# A nanobody against the strands of a BFN domain

A phenylalanine, flanked along its strand by two aspartates, marked the modelled binding site on a BFN domain-containing protein from Methanosarcinales. The binder was a nanobody that faced these strands with its three CDR loops and part of its framework.

Target sequence: MDEFIPVSVKGVYVINTISGLTPMILITDEERNIMPIYVGMSEGISINLALNNEVTPRPMTHDLMVNAIEGLGARITDVFIDEIHDGTFYARLVLINNGSTLEIDARPSDCISLAIRVNASIMICRSVFESSLITEDELEGMITLDSLL

Starting nanobody: QVQLQESGGGLVQAGGSLRLSCTTSGRTSRIYILSWFRQAPGEEREFVGAISWYSGYTYYADSVKGRFTISRDNAKNTFYLQMNSLKTEDTAVYYCAAPGMGVRNSFEEDGAYWGQGTQVTVSS

Backbone model:
């Protein structure tokens, strides 16, 4: 459980479930393995805006969070997706301020949205990633959030 | 458990340059930042700069920005502090440090692994 690997966001996708349209983030490693992270629609929209470099008329929550962090003199350096318990992924947001580091427990969706905005690295524990991969068949049932907007 | 070892300190005239090395060994999978600090006699330890282990982004104290550069050589497990345009006030013992990944929900500065330090003396 100790090795971290770099991952990137393939995109924000949607699948039709019994509960309705369910958004998810697909993350991928350098070998094109894919893992889904289920998120709320508002978090999915926020990540999608950041991926597309879209500027909204008013700052959204994740924009405000970046502004507040940077306004206090800190910087976001890394995101780690490091645990899974009972189907829930856990992440850490890492900040640095004058050599002091702060690790904040946070949802992967929020960490990813912030990381994209500031170009921080996104890392995942290898065992978490490998235990959560999807197959090509599962991928075929998914459509991009952009195709619905 | 991580072990850090600094080297490359010495005596240099003001305006000169010096390169410090920090060699890492042991269990490095939990290191995410490597930092340089310095301490002059009778003063508190001062942040100099840091490099993100995974992204390679660098961060510098205002007092050294533009004069010092941090880089890494992953093949040698070594990080460097290149110090240019040295001033007498740069005289200090220089340390490298690497925080371990802390307990979840930590809101305090976590403890770090520290090297033994290397002396840099800048003469006028």

All structures were computed, and every reported effect rests on an assessment of the predicted interface rather than on a measurement. Numbering is sequential along each chain and follows no antibody scheme. Each variant was compared with the reference, the best design up to that point.

## CDR3 at the strand face

The substitution Met101→Lys replaced a CDR3 side chain that lay against target Phe4, Phe80 and Arg92. Predicted binding went sharply downward. No reliable pose emerged, plausibly because a positive charge was ill suited to two aromatic rings and an arginine.

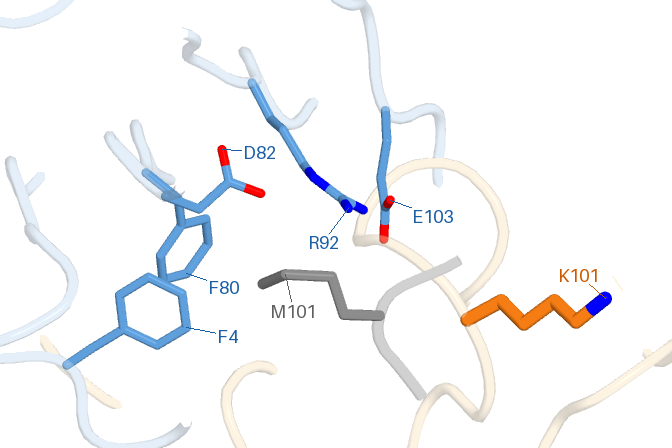
Met101→Lys laid onto the earlier pose, with the old side chain gray, the new one orange, and target Phe4, Phe80, Asp82, Arg92 and Glu103 blue. Here and below, any dashes link polar atoms that lie close in one sampled model; the text goes by what most predictions agree on, which may be fewer bonds.

Pro99→Arg changed a residue that only grazed target Thr101. Modelling suggested that the binder gained affinity, and this variant became the reference. The arginine rested on Thr101 and formed a salt bridge with target Glu103, so its reach and charge probably both helped.

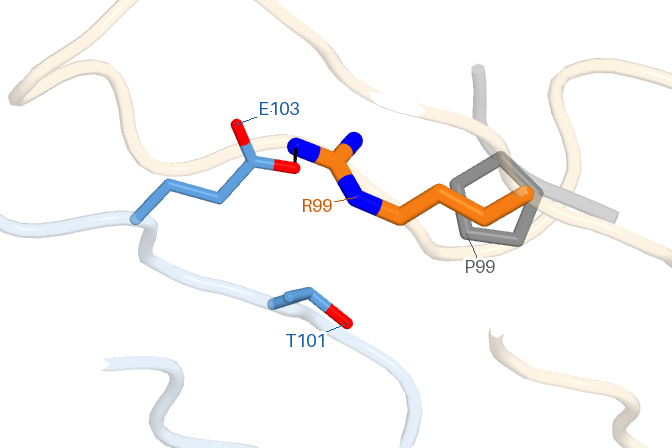
Pro99→Arg beside target Thr101 and Glu103.

## CDR2 and the far end of CDR3

Tyr54→Gly removed a CDR2 ring that covered target Phe80 and Met123. Taken on its own, it appeared to disfavor modelled binding. Glycine merely brushed target Asp78 and Ser121, presumably leaving the hydrophobic patch uncovered.

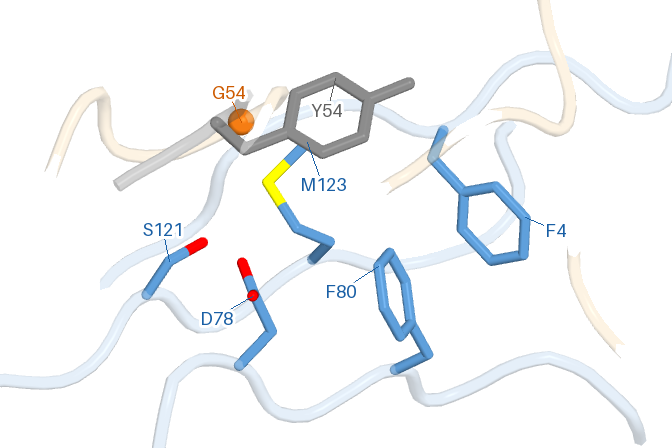
Tyr54→Gly with target Asp78, Phe80, Ser121 and Met123.

Glu108→Gly altered a CDR3 residue joined to target Thr101 by a hydrogen bond between backbones. The computed verdict was essentially no change, and the reference was kept. Glycine made no lasting contact, but binder Arg99 gained a hydrogen bond to Thr101, which may have compensated.

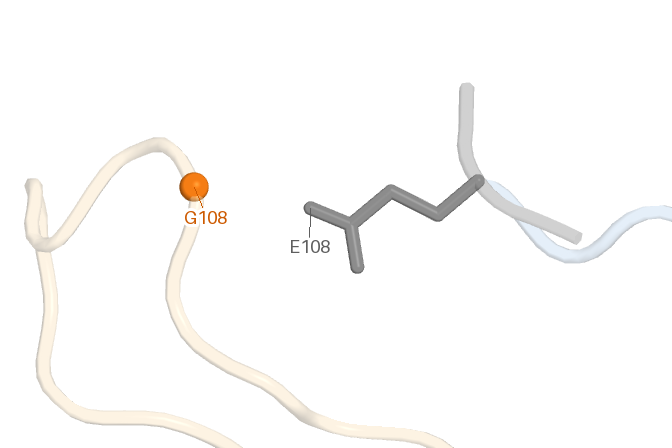
Glu108→Gly, with the old binder laid onto the new pose.

Ser55→Glu lengthened a CDR2 residue in faint contact with target Thr77, Asp78 and Ser121. So edited, the binder was expected to bind far less strongly. It could not be placed with confidence, perhaps because the carboxylate crowded and repelled Asp78.

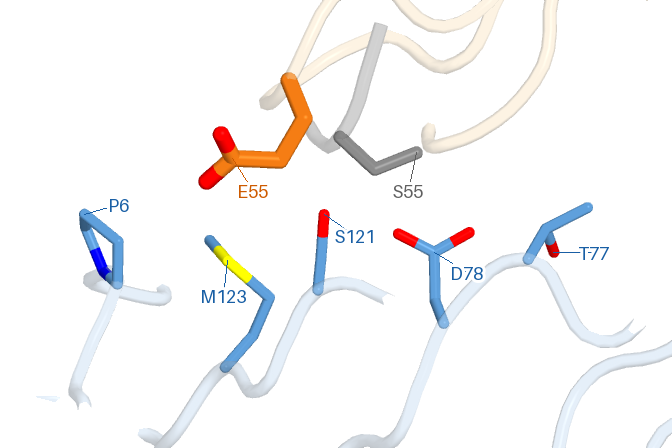
Ser55→Glu near target Thr77, Asp78 and Ser121.

Tyr54→Ser exchanged the ring over target Phe80 and Met123 for a small polar group. The mutant's predicted binding was greatly diminished. No dependable pose was found. Lost hydrophobic packing was again the likely cause, although it did not explain why serine fared worse than glycine.

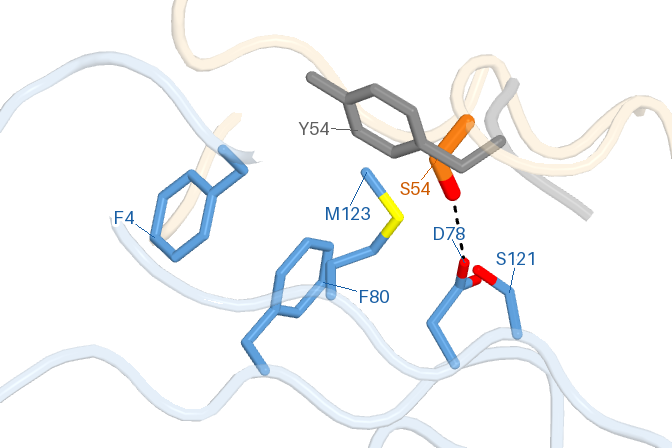
Tyr54→Ser near target Phe4, Phe80 and Met123.

## The middle of CDR3

Val103→Pro replaced a binder residue that scarcely reached target Glu103. Predicted binding moved upward, and the proline was carried forward. It only skimmed target Arg92, while binder Tyr32 and Arg104 gained packing against target Thr101 and Tyr90 respectively, contacts also seen at the start. Proline restricts the backbone and may have steadied the loop.

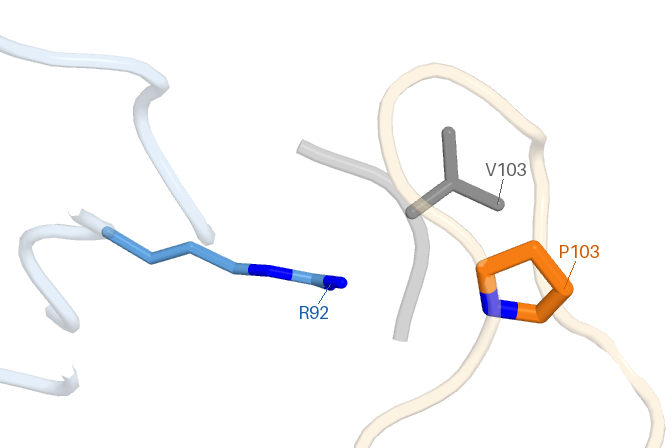
Val103→Pro near target Arg92, with the old binder laid onto the new pose.

Met101→Pro shortened the side chain spanning target Phe4, Phe80 and Arg92. Modelling suggested a large loss of affinity. Of those partners, proline kept only Phe4. New hydrogen bonds from the CDR3 backbone to target Glu103 apparently could not replace the lost packing.

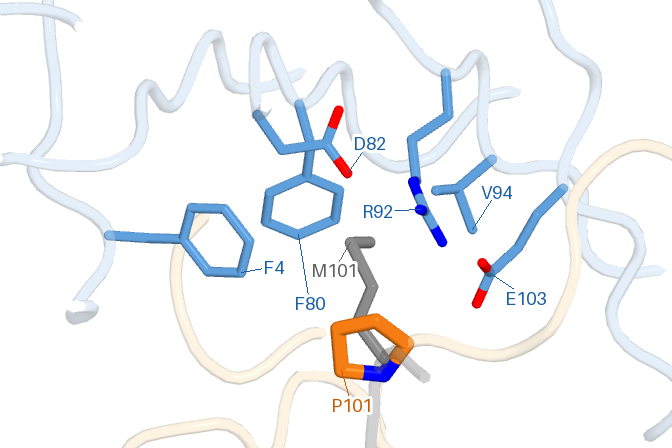
Met101→Pro among target Phe4, Phe80, Arg92 and Glu103.

## CDR2 and CDR1

Ser52→Gln enlarged a CDR2 residue that hydrogen-bonded to target Asp78. By itself, it appeared to disfavor computed binding strongly. Glutamine instead bonded to and leaned on target Thr77, and binder Ile33 lost contact with target Ile96 and Thr101. The longer side chain probably disturbed the fit of neighboring CDR1.

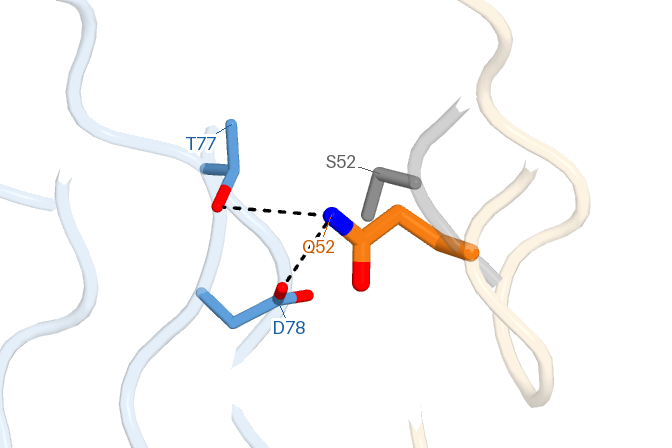
Ser52→Gln beside target Thr77 and Asp78.

Arg30→Tyr changed a CDR1 residue that touched target Phe4 and lay near the like charge of target Arg92. The predicted verdict was impairment. Tyrosine settled against target Met1 instead, and binder Ile33 lost contact with target Thr101. These losses of established packing may have outweighed any relief from repulsion.

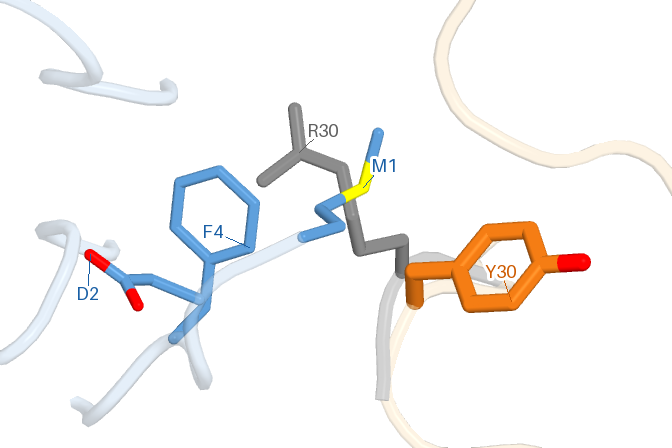
Arg30→Tyr with target Met1, Asp2 and Phe4.

Tyr54→Ser was tried again on the current reference, where the ring touched target Phe4, Phe80 and Met123. The edited binder was expected to bind much less strongly. Serine hydrogen-bonded to target Asp78 and Ser121 and still met Met123, but reached neither phenylalanine. Polar bonds seemed a poor exchange for aromatic packing.

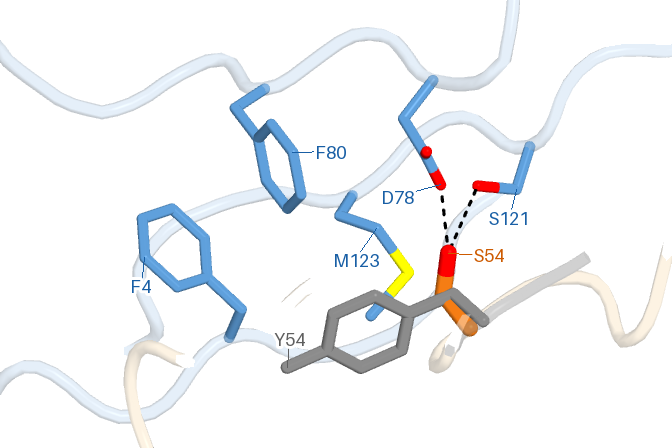
Tyr54→Ser with target Phe4, Asp78, Phe80, Ser121 and Met123.

## CDR3 at the charged patch

Gly102→Asp added a side chain where the binder's backbone hydrogen-bonded to target Arg92. In this mutant, modelled binding was severely diminished. No trustworthy pose remained. Although aspartate can pair with arginine, the loop may have needed glycine's small size or backbone freedom.

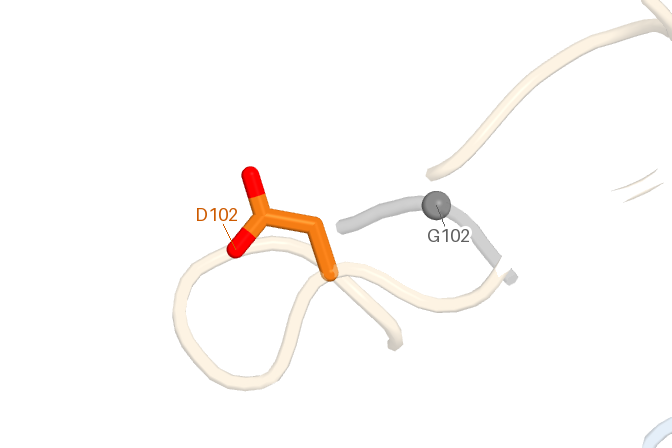
Gly102→Asp in the binder.

Arg104→Asn replaced a residue that formed salt bridges with target Asp82, Glu83 and Asp105, lay against Glu83 and Tyr90, and hydrogen-bonded to the backbone of target Ala91. The direction of predicted binding was steeply downward. Asparagine held no stable contact and the pose shifted, suggesting that the long cation had anchored the loop.

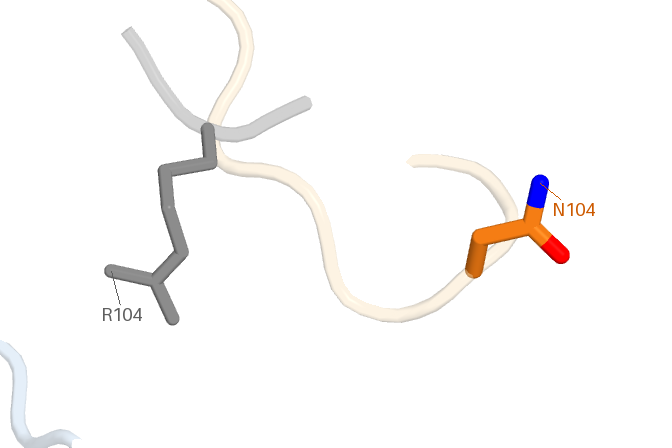
Arg104→Asn, with the old binder laid onto the new pose.

## The rim of the site

Tyr57→Ser trimmed a CDR2 residue that rested on target Asn119 and hydrogen-bonded to its backbone. Modelling suggested a gain in affinity, and the variant became the reference. Serine made no persistent contact and nothing was gained elsewhere, so the contacts did not explain the result.

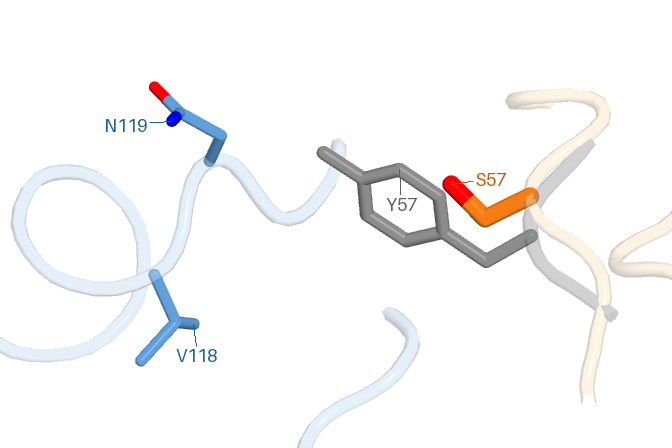
Tyr57→Ser near target Val118 and Asn119.

Phe107→Ser removed a CDR3 ring that lay against target Leu102. Taken alone, it appeared to favor predicted binding, and it was carried forward. Serine had no steady partner. Binder Arg30 gained a hydrogen bond to the backbone of target Asp2, while binder Tyr54 and Arg104 lost packing with target Phe4 and Asp105 respectively. Less bulk may have let the binder settle differently.

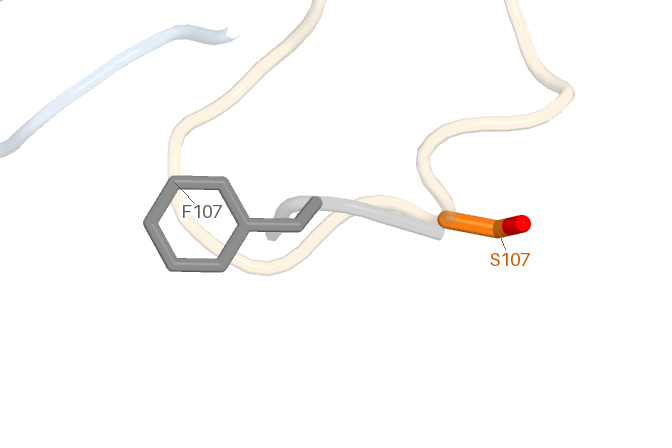
Phe107→Ser, with the old binder laid onto the new pose.

## CDR3 across the strands

Met101→Pro was repeated on this reference, whose methionine touched target Phe4, Phe80, Arg92 and Glu103. The computed verdict was severe impairment. Proline kept both phenylalanines this time but lost the other partners, and binder Tyr32 and Ile33 each lost some packing. Methionine's length and flexibility probably mattered alongside its hydrophobicity.

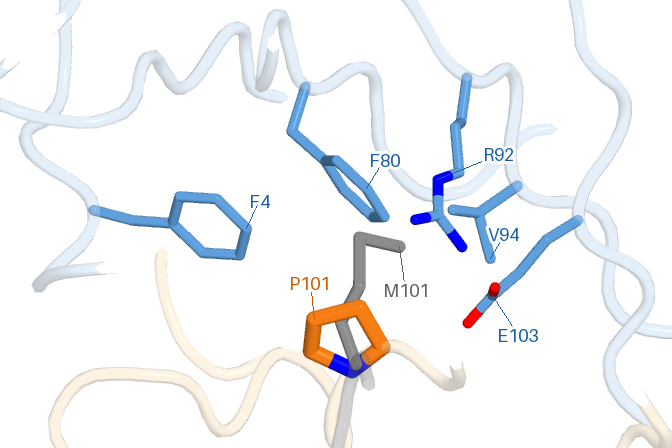
Met101→Pro with target Phe4, Phe80, Arg92, Val94 and Glu103.

Arg104→Trp exchanged the partner of target Asp82, Glu83 and Asp105 for a neutral ring system. With this substitution, the binder was expected to bind less strongly. Tryptophan preserved packing against target Glu83, Tyr90 and Arg92 but formed no salt bridges. That packing may explain why it cost less than asparagine had.

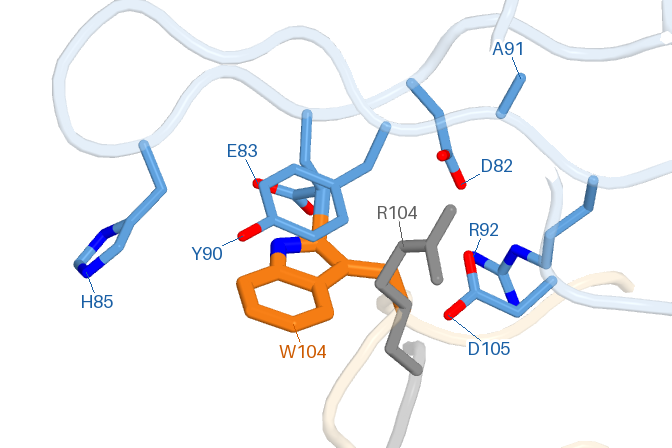
Arg104→Trp among target Asp82, Glu83, Tyr90, Arg92 and Asp105.

Arg99→Ser shortened a residue that by now rested on and hydrogen-bonded to target Thr101, without its earlier salt bridge. The mutant's predicted binding was diminished. Serine hardly reached Thr101, much like the original proline, which suggested that this position rewarded length.

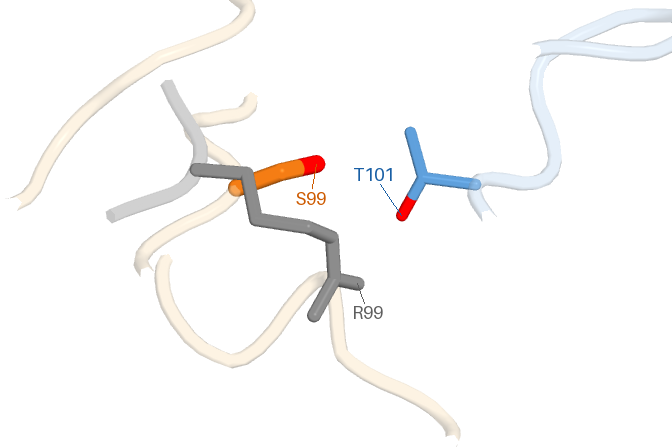
Arg99→Ser beside target Thr101.

## The whole interface

The best design carried Tyr57→Ser + Pro99→Arg + Val103→Pro + Phe107→Ser. Its predicted binding was far better than that of the starting nanobody, and its interface was modelled with confidence.

Final nanobody: QVQLQESGGGLVQAGGSLRLSCTTSGRTSRIYILSWFRQAPGEEREFVGAISWYSGSTYYADSVKGRFTISRDNAKNTFYLQMNSLKTEDTAVYYCAARGMGPRNSSEEDGAYWGQGTQVTVSS

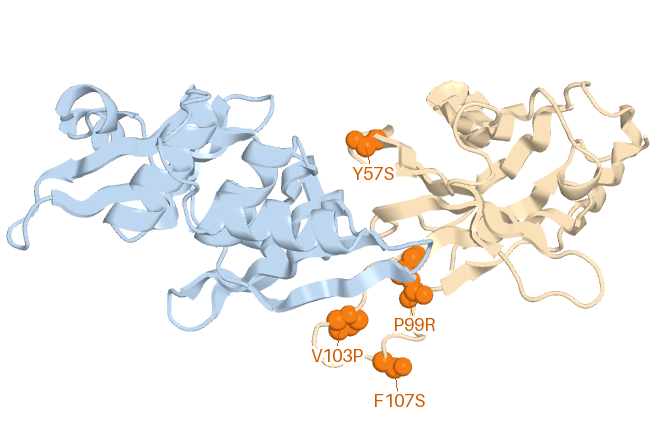
The final complex, with the target pale blue, the binder pale orange and the side chains that differ from the start as orange spheres.

The predictions favored hydrophobic cover for target Phe80, supplied by an aromatic ring at binder position 54 and a flexible methionine at 101. Binder Tyr32, Ile33, Phe37, Phe47 and Tyr59 added packing across the site, though none was varied. Arginine was preferred at three binder positions: 104 for the target's acidic cluster of Asp82, Glu83 and Asp105, 99 for target Thr101, and 30 beside target Phe4.

Elsewhere on the binder, the predictions favored a short hydrogen-bonding residue at 52 facing target Asp78, glycine at 102, proline at 103, and serine over the original rings at 57 and 107. They weighed against acidic side chains at 55 and 102, lysine or proline at 101, a longer side chain at 52, small residues at 54, and loss of the positive charge at 104.